# Side-chain changes in a minibinder against an actinomycete nitroreductase

The target was a nitroreductase from Actinomycetes, and the sequence used may represent only one domain of the protein.

Target sequence: MFRAPIPLYRWHLGWLLGGRMLLLTHTGRTSGLSRQVVLEVTGRDPRTGAYHLASGFGPGAQWYRNIQHTPRVTIQVGRRRMAAVARPLGPEESGRLMAVYALRHPRLARGLMRMCGLKTDGSAEDYHRIGRDHIPFVRVLPDQGPVSR

Starting design, a helical minibinder of 88 residues: SRLEELAREFRALHAEFEEVSRQASDTSDPAEFAELHQQLLSIHQKVATVRDQVRALGDDDSVEFLNLYLEAAALTIEAILQAFEAKQ

A model of the two together, with the target as the first chain:
Amino acid sequence: MFRAPIPLYRWHLGWLLGGRMLLLTHTGRTSGLSRQVVLEVTGRDPRTGAYHLASGFGPGAQWYRNIQHTPRVTIQVGRRRMAAVARPLGPEESGRLMAVYALRHPRLARGLMRMCGLKTDGSAEDYHRIGRDHIPFVRVLPDQGPVSR
Amino acid sequence: SRLEELAREFRALHAEFEEVSRQASDTSDPAEFAELHQQLLSIHQKVATVRDQVRALGDDDSVEFLNLYLEAAALTIEAILQAFEAKQ
């Protein structure tokens, strides 16, 4: 059995998805070792250039816990690899972002509920509750925002 | 339904993956590390199988979404496997 090089085909997959996926490199909170995870970009803040990520499996996910210990991360989106700072968002902000995500991408939101095993009535209020109570969001701000170059 | 069965299977595999990742973060024992590597290879193969089965179900919204997350999981596991091999 021969293993394919991960960066080669992973990089092509990121291009095909048009920046909807993000490779997050984070630091293990116990080991100090570099770890990677591929996550959906749920939204962008065009004013700051920040990316929004959801911890769909909840606050116990390893990457979510790791970025709280070591907020400095590297992200790769399409062709761009950037140093960044990750900051978890509070429950109300997570609720708002979940509701916005569900409004903009109702098909993806229904699929996310199925993947996570969560029930919803599909209303904006219920998606807000879900983001508040079950799916924390993270803001990732690249060091090289829209400031001049 | 078949899609719900596959989603449950993926959630179980994801939970296994999270536990393997947690144990790998907590251990420096080479024998335990080698065992965790083998568990991760097994999880990777199972995720790929679930992905292929979901793709075979066709084209509705839930199939497209579950495929996206299965692909993300497969890519994540592959990155971790590469890190395991770099340590050896």

The site combined target strands carrying Met21, Leu23 and the stretch from Leu33 to Glu40, loops carrying Ser31 and Phe57, and helical segments that included Leu13, Leu16, Gln62 and the region from Arg107 to Cys116. The binder faced it with helices 1 and 3.

Every structure and binding effect described here was predicted by computation, and none was measured. Each design added one mutation to the current lead, the best design up to that point, and was compared with it.

## A79L

With A79L, in binder helix 3, predicted binding was improved. Ala79 had only grazed the target's Gln36, whereas leucine reached the target's Ile6, Leu23 and Val38 as well. Each contact was light, but the larger side chain probably filled a hydrophobic space that a methyl group had left open. This design became the current lead.

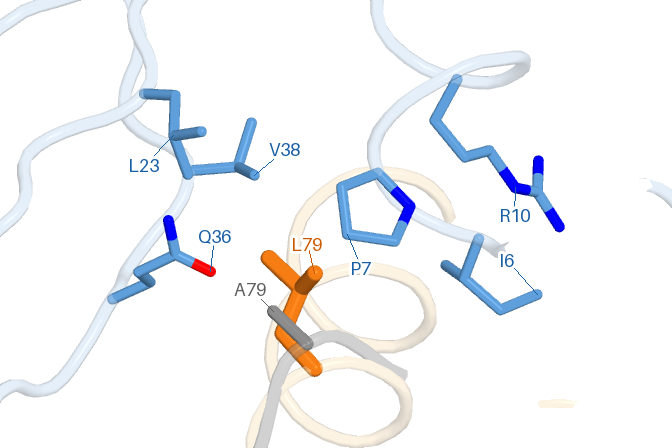
A79L beside target Ile6, Leu23, Gln36 and Val38, with the old side chain in gray, the new one in orange and target residues in blue, as in all close-ups. Here and below, any dashes link polar atoms that lie close in one sampled model; only those that persist from model to model count as bonds in the text.

## H14A

H14A, in helix 1, scored below the current lead and was dropped. His14 had rested against the target's Phe57, and with alanine the binder could not be placed with confidence. The histidine ring may have provided a flat surface for Phe57 that alanine was too small to replace.

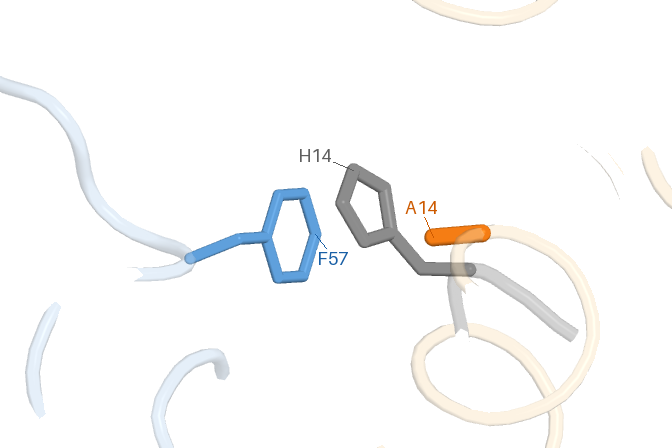
H14A shown with target Phe57.

## E18Y

The design carrying E18Y came out far behind in the prediction. Glu18, in helix 1, had formed a hydrogen bond with the backbone of target Gln62, and the tyrosine variant yielded no reliable pose. A carboxylate is a good acceptor for a backbone amide, and a bulky aromatic ring probably could not reproduce that geometry. Glu18 was retained.

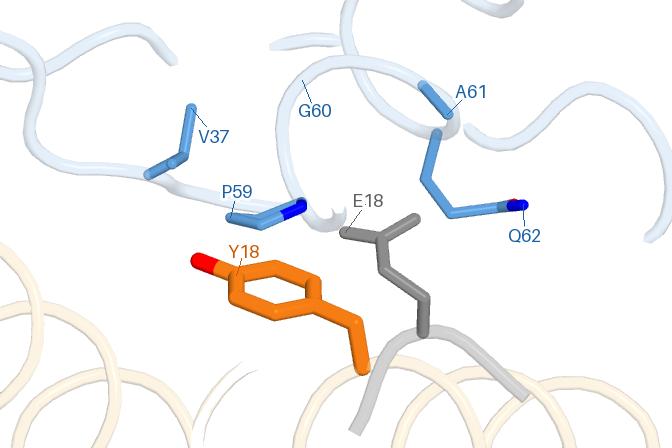
E18Y near target Val37, Pro59, Gly60, Ala61 and Gln62.

## S25E

S25E, further along helix 1, came out ahead in the prediction. Ser25 had made only faint contact with the target's Ser31 and Arg35. Glutamate lay against Gly28, hydrogen-bonded to the backbones of Thr30 and Ser31 and to the Ser31 side chain, and formed a salt bridge with Arg35. Its reach and negative charge appeared to suit this loop and the neighbouring arginine. The current lead became A79L+S25E.

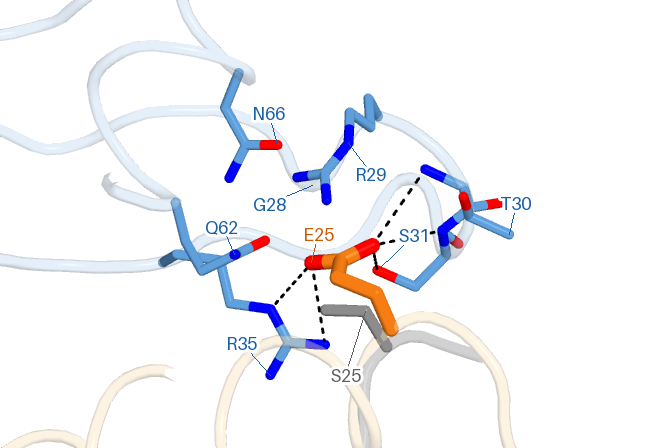
S25E with target Gly28, Thr30, Ser31 and Arg35.

## D60P

D60P left predicted binding essentially unchanged. Asp60, at the start of helix 3, had no persistent contact with the target, and proline merely brushed target Arg107. Proline is often tolerated in the first turn of a helix, which may explain why it cost nothing. The mutation was not carried forward.

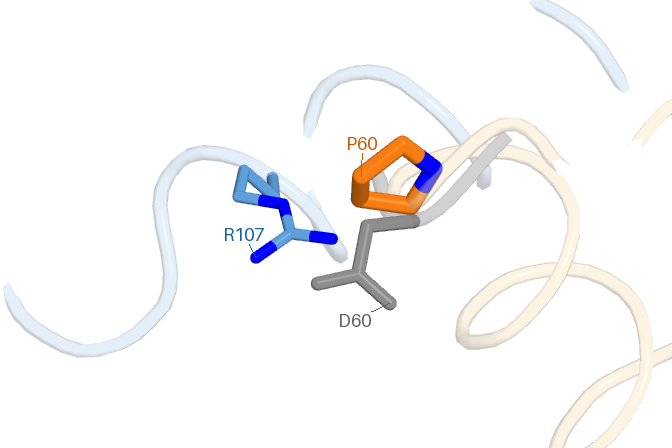
D60P next to target Arg107.

## E25R

Predicted binding was greatly reduced by E25R. Glu25 had engaged the target's Gly28, Thr30, Ser31 and Arg35, but with arginine no dependable pose emerged. Arginine could not accept the same hydrogen bonds, and it would probably have been repelled by Arg35. The current lead kept its glutamate.

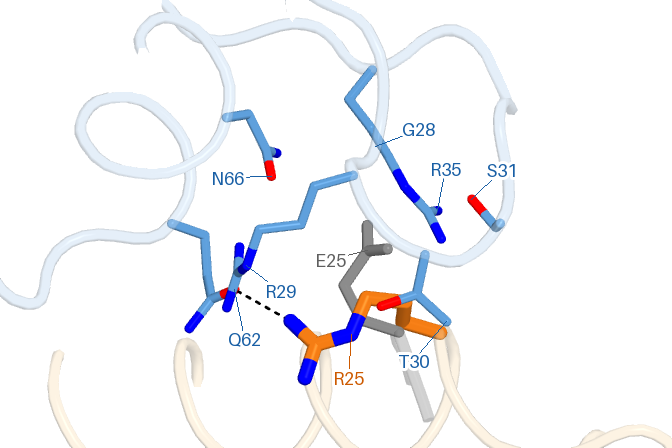
E25R with target Gly28, Thr30, Ser31 and Arg35.

## E78D

E78D, in helix 3, scored about level with the current lead and was not kept. Glu78 had been in marginal contact with target Arg3, and the shorter aspartate formed a salt bridge with it. Elsewhere, binder Tyr69 lost contact with target Glu40. The new ion pair brought no net benefit, perhaps because it was offset by that loss or was exposed to solvent.

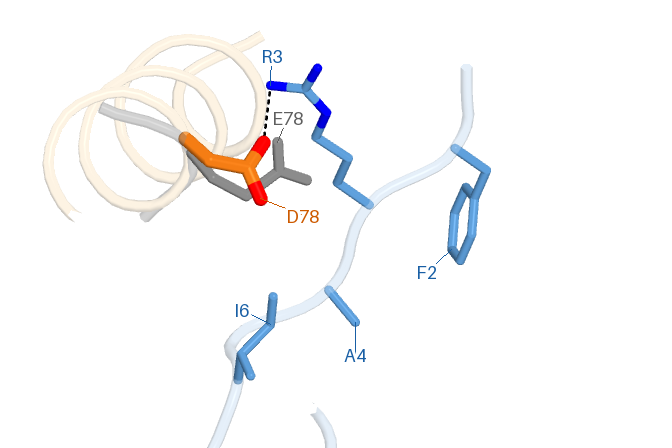
E78D beside target Phe2, Arg3, Ala4 and Ile6.

## E71K

The charge reversal E71K, in helix 3, scored far above the current lead. Glu71 had lacked any lasting target contact, and lysine only skimmed the target's Leu16 and Met21, but the binder shifted its pose. Binder Ala7 moved from target Arg114 to Met115, while Glu25 settled against target Arg35 and hydrogen-bonded to the backbone of Gln36. Binder Glu4 lost its salt bridge with Arg114, and Arg11 lost its hydrogen bond to that residue's backbone.

The lysine's own contacts did not explain so large a gain, which may instead have come from the new seating of the whole binder. The current lead became A79L+S25E+E71K.

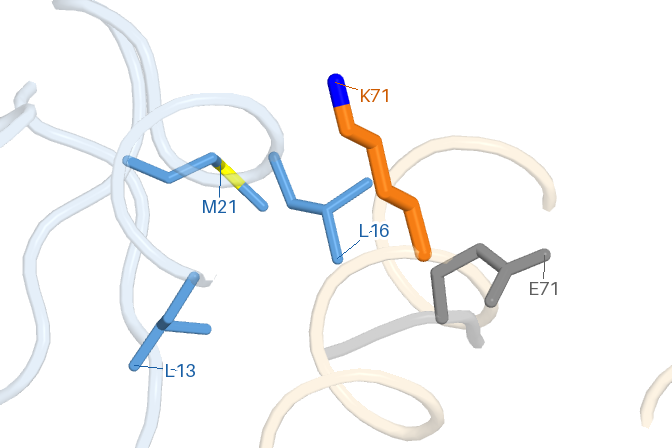
E71K near target Leu13, Leu16 and Met21.

## R22M

R22M, in helix 1, made no appreciable difference to predicted binding. Arg22 had sat close to the like-charged target Arg35. Methionine removed that pairing and lay against the target's Arg35 and Gln62, while binder Leu79 lost contact with target Leu13. Either the repulsion had been mild or the changes cancelled, and Arg22 stayed.

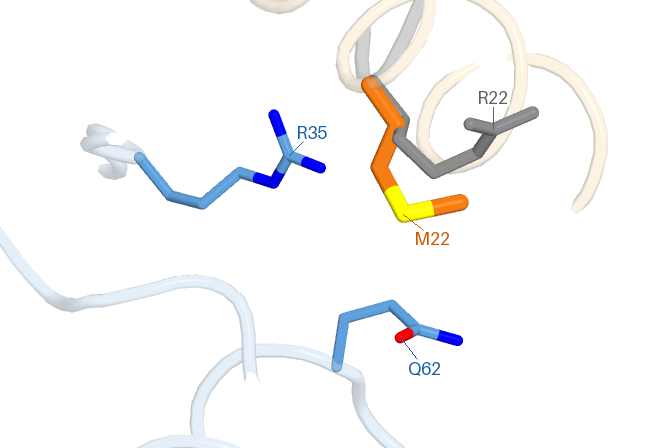
R22M with target Arg35 and Gln62.

## Y69I

With Y69I, in helix 3, the design fell far behind in the prediction and was discarded. Tyr69 had leaned on target Phe57, whereas isoleucine contacted Met115 instead. Binder Arg11 picked up Phe57 and the backbone of target Arg114, and Glu25 moved toward target Gly28, but the contacts from Ala7 to Met115 and from Glu25 to Arg35 and Gln36 disappeared. Hydrophobicity alone was evidently not enough, and the reach of the aromatic ring may have held the binder in position.

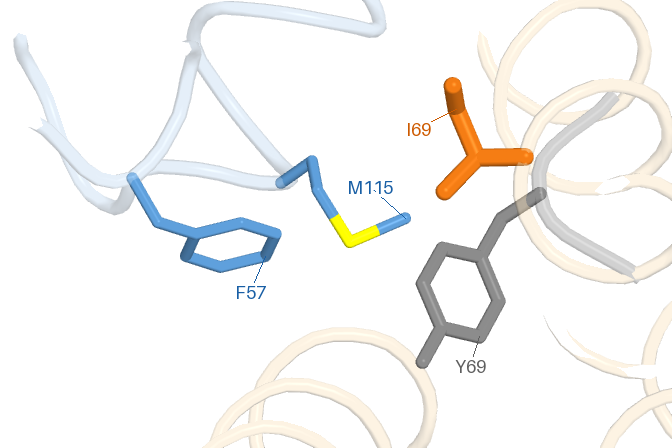
Y69I with target Phe57 and Met115.

## E78L

Predicted binding was effectively unchanged by E78L. In the current lead, Glu78 no longer had a consistent partner on the target. Leucine met target Tyr9, and binder Glu85 gained a contact with target Arg3. These additions probably lay too near the rim of the interface to matter, and the mutation was set aside.

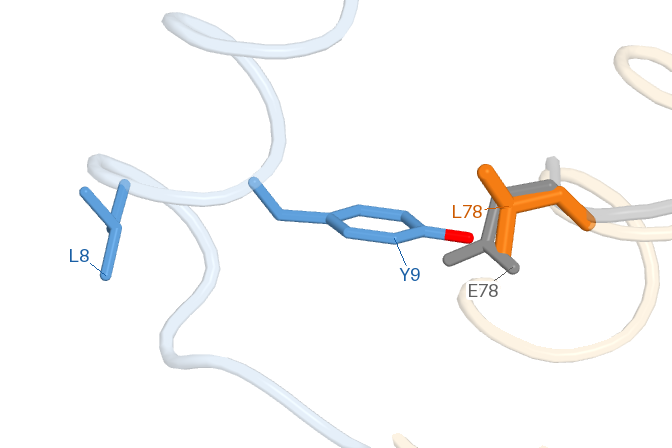
E78L beside target Leu8 and Tyr9.

## L68M

L68M, in helix 3, came out even with the current lead in the prediction. Leucine and methionine both nestled against the target's Met21, Glu40 and Leu108. The two nonpolar side chains are similar in size and seemed to fill this space equally well, so Leu68 remained.

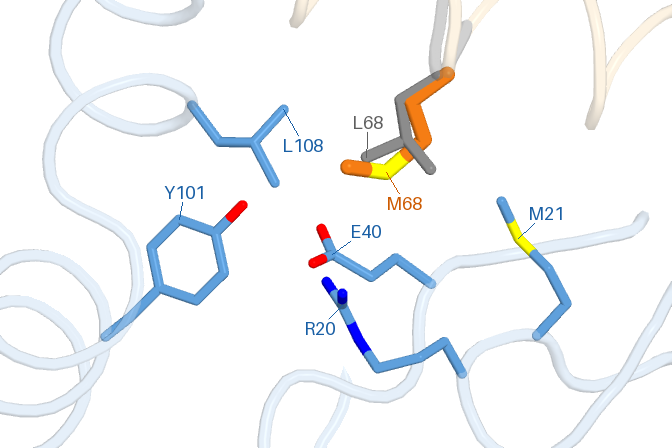
L68M among target Arg20, Met21, Glu40, Tyr101 and Leu108.

## E78Q

The E78Q design scored neither above nor below the current lead to any real degree, and was not adopted. Glutamine touched target Tyr9, where glutamate had had no stable contact. Acidic, nonpolar and neutral polar replacements had all fared alike here, suggesting that position 78 contributed little.

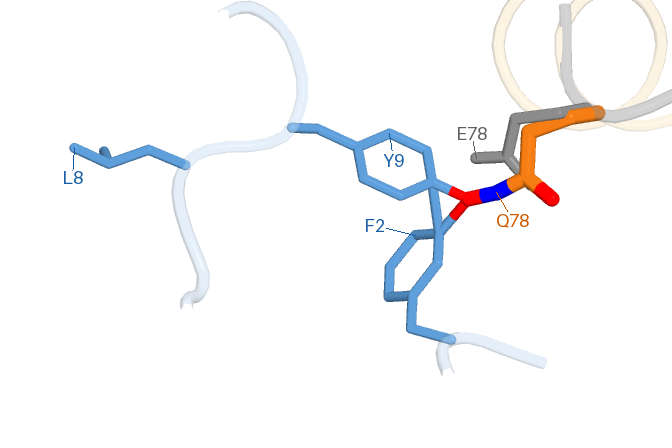
E78Q beside target Phe2, Leu8 and Tyr9.

## R11I

R11I, in helix 1, sharply reduced predicted binding. Arg11 had hydrogen-bonded to the backbone of target Met115 and lain against Cys116. Isoleucine offered only a nonpolar contact with Met115, and the pose shifted. Binder Ala7 left Met115, Asp26 left target Leu33, and Glu25 exchanged its bond to the backbone of target Gln36 for contacts with Gly28, Arg29 and Ser31. The long, hydrogen-donating arginine had probably anchored the binder at the end of the target helix, and it was kept.

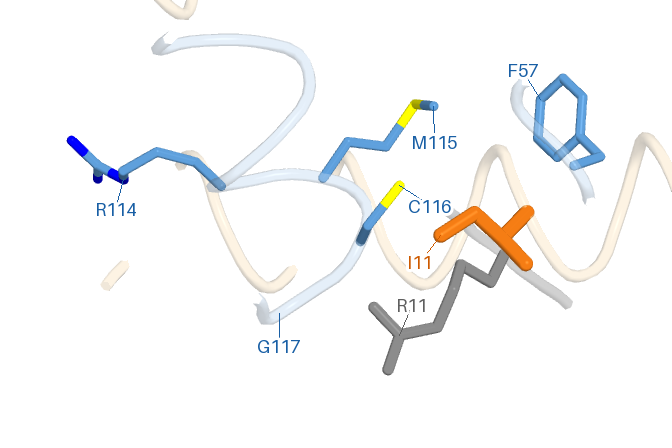
R11I with target Phe57, Arg114, Met115, Cys116 and Gly117.

## E25S

The reversion E25S left predicted binding much as it was. Glu25 had contacted target Arg35 and hydrogen-bonded to the backbone of Gln36. Serine kept the Arg35 contact without that bond, and binder Arg22 also came to rest against Arg35. The earlier advantage of glutamate therefore seemed to depend on the pose before E71K, in which it had bonded to the target loop around Ser31. Glu25 stayed in the current lead.

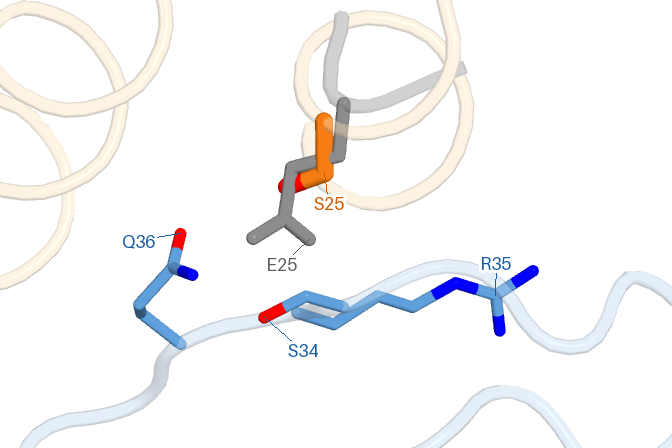
E25S with target Ser34, Arg35 and Gln36.

## F10T

F10T, in helix 1, scored far below the current lead and was rejected. Phe10 had spanned the target's Phe57 and Met115, while threonine reached only Met115. The pose shifted, with binder Glu4 and Ala7 returning to target Arg114 and Arg11 meeting Phe57. Ala7 lost Met115, and Glu25 lost target Arg35 and Gln36. A small polar side chain apparently could not stand in for a ring bridging two hydrophobic residues.

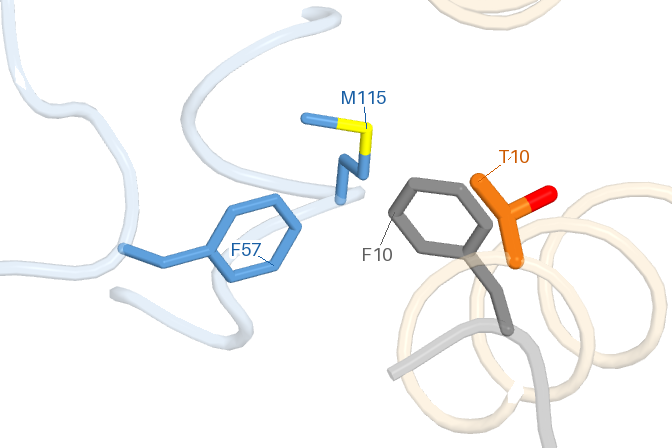
F10T with target Phe57 and Met115.

## The final design and what the target favors

The best design overall was A79L+S25E+E71K, which came out far ahead of the starting design in the prediction and had a confidently modelled interface.

Final sequence: SRLEELAREFRALHAEFEEVSRQAEDTSDPAEFAELHQQLLSIHQKVATVRDQVRALGDDDSVEFLNLYLKAAALTIELILQAFEAKQ

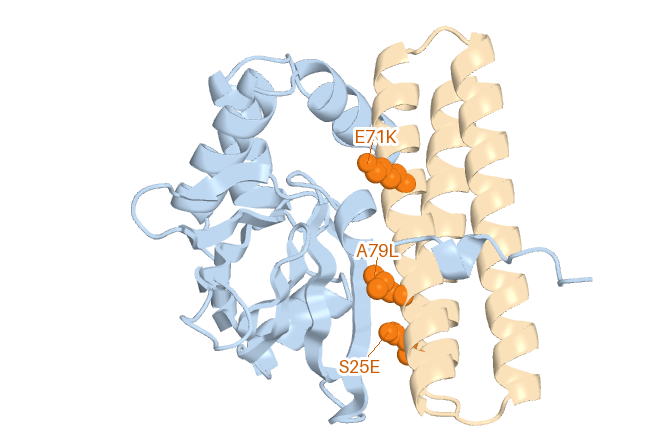
The whole final complex, with the target in pale blue, the binder in pale orange and the side chains that differ from the start as orange spheres.

The predictions favored rings around the target's Phe57 and Met115, supplied by binder Phe10, His14 and Tyr69. They also favored two side chains that hydrogen-bonded to the target backbone: Arg11, reaching Met115, and Glu18, reaching Gln62. The single replacement tried at each of these five positions reduced predicted binding, in most cases greatly.

Along helix 3, the predictions favored leucine over alanine at position 79, finally against target Leu13 and Leu23, and accepted either leucine or methionine at 68. Lysine was strongly preferred to glutamate at 71, although its direct contacts did not show why. Binder Asp59, Asp61 and Glu64 formed salt bridges with the target's cluster of Arg107, Arg110 and Arg114, but these were not tested by mutation. Position 25, beside target Arg35, suited glutamate, with serine doing as well in the final pose. Positions 22, 60 and 78 tolerated the changes tried without gaining from them.

The changes to avoid, according to the predictions, were smaller non-aromatic side chains around target Phe57, a nonpolar residue in place of Arg11, a bulky ring in place of Glu18, and arginine at binder position 25.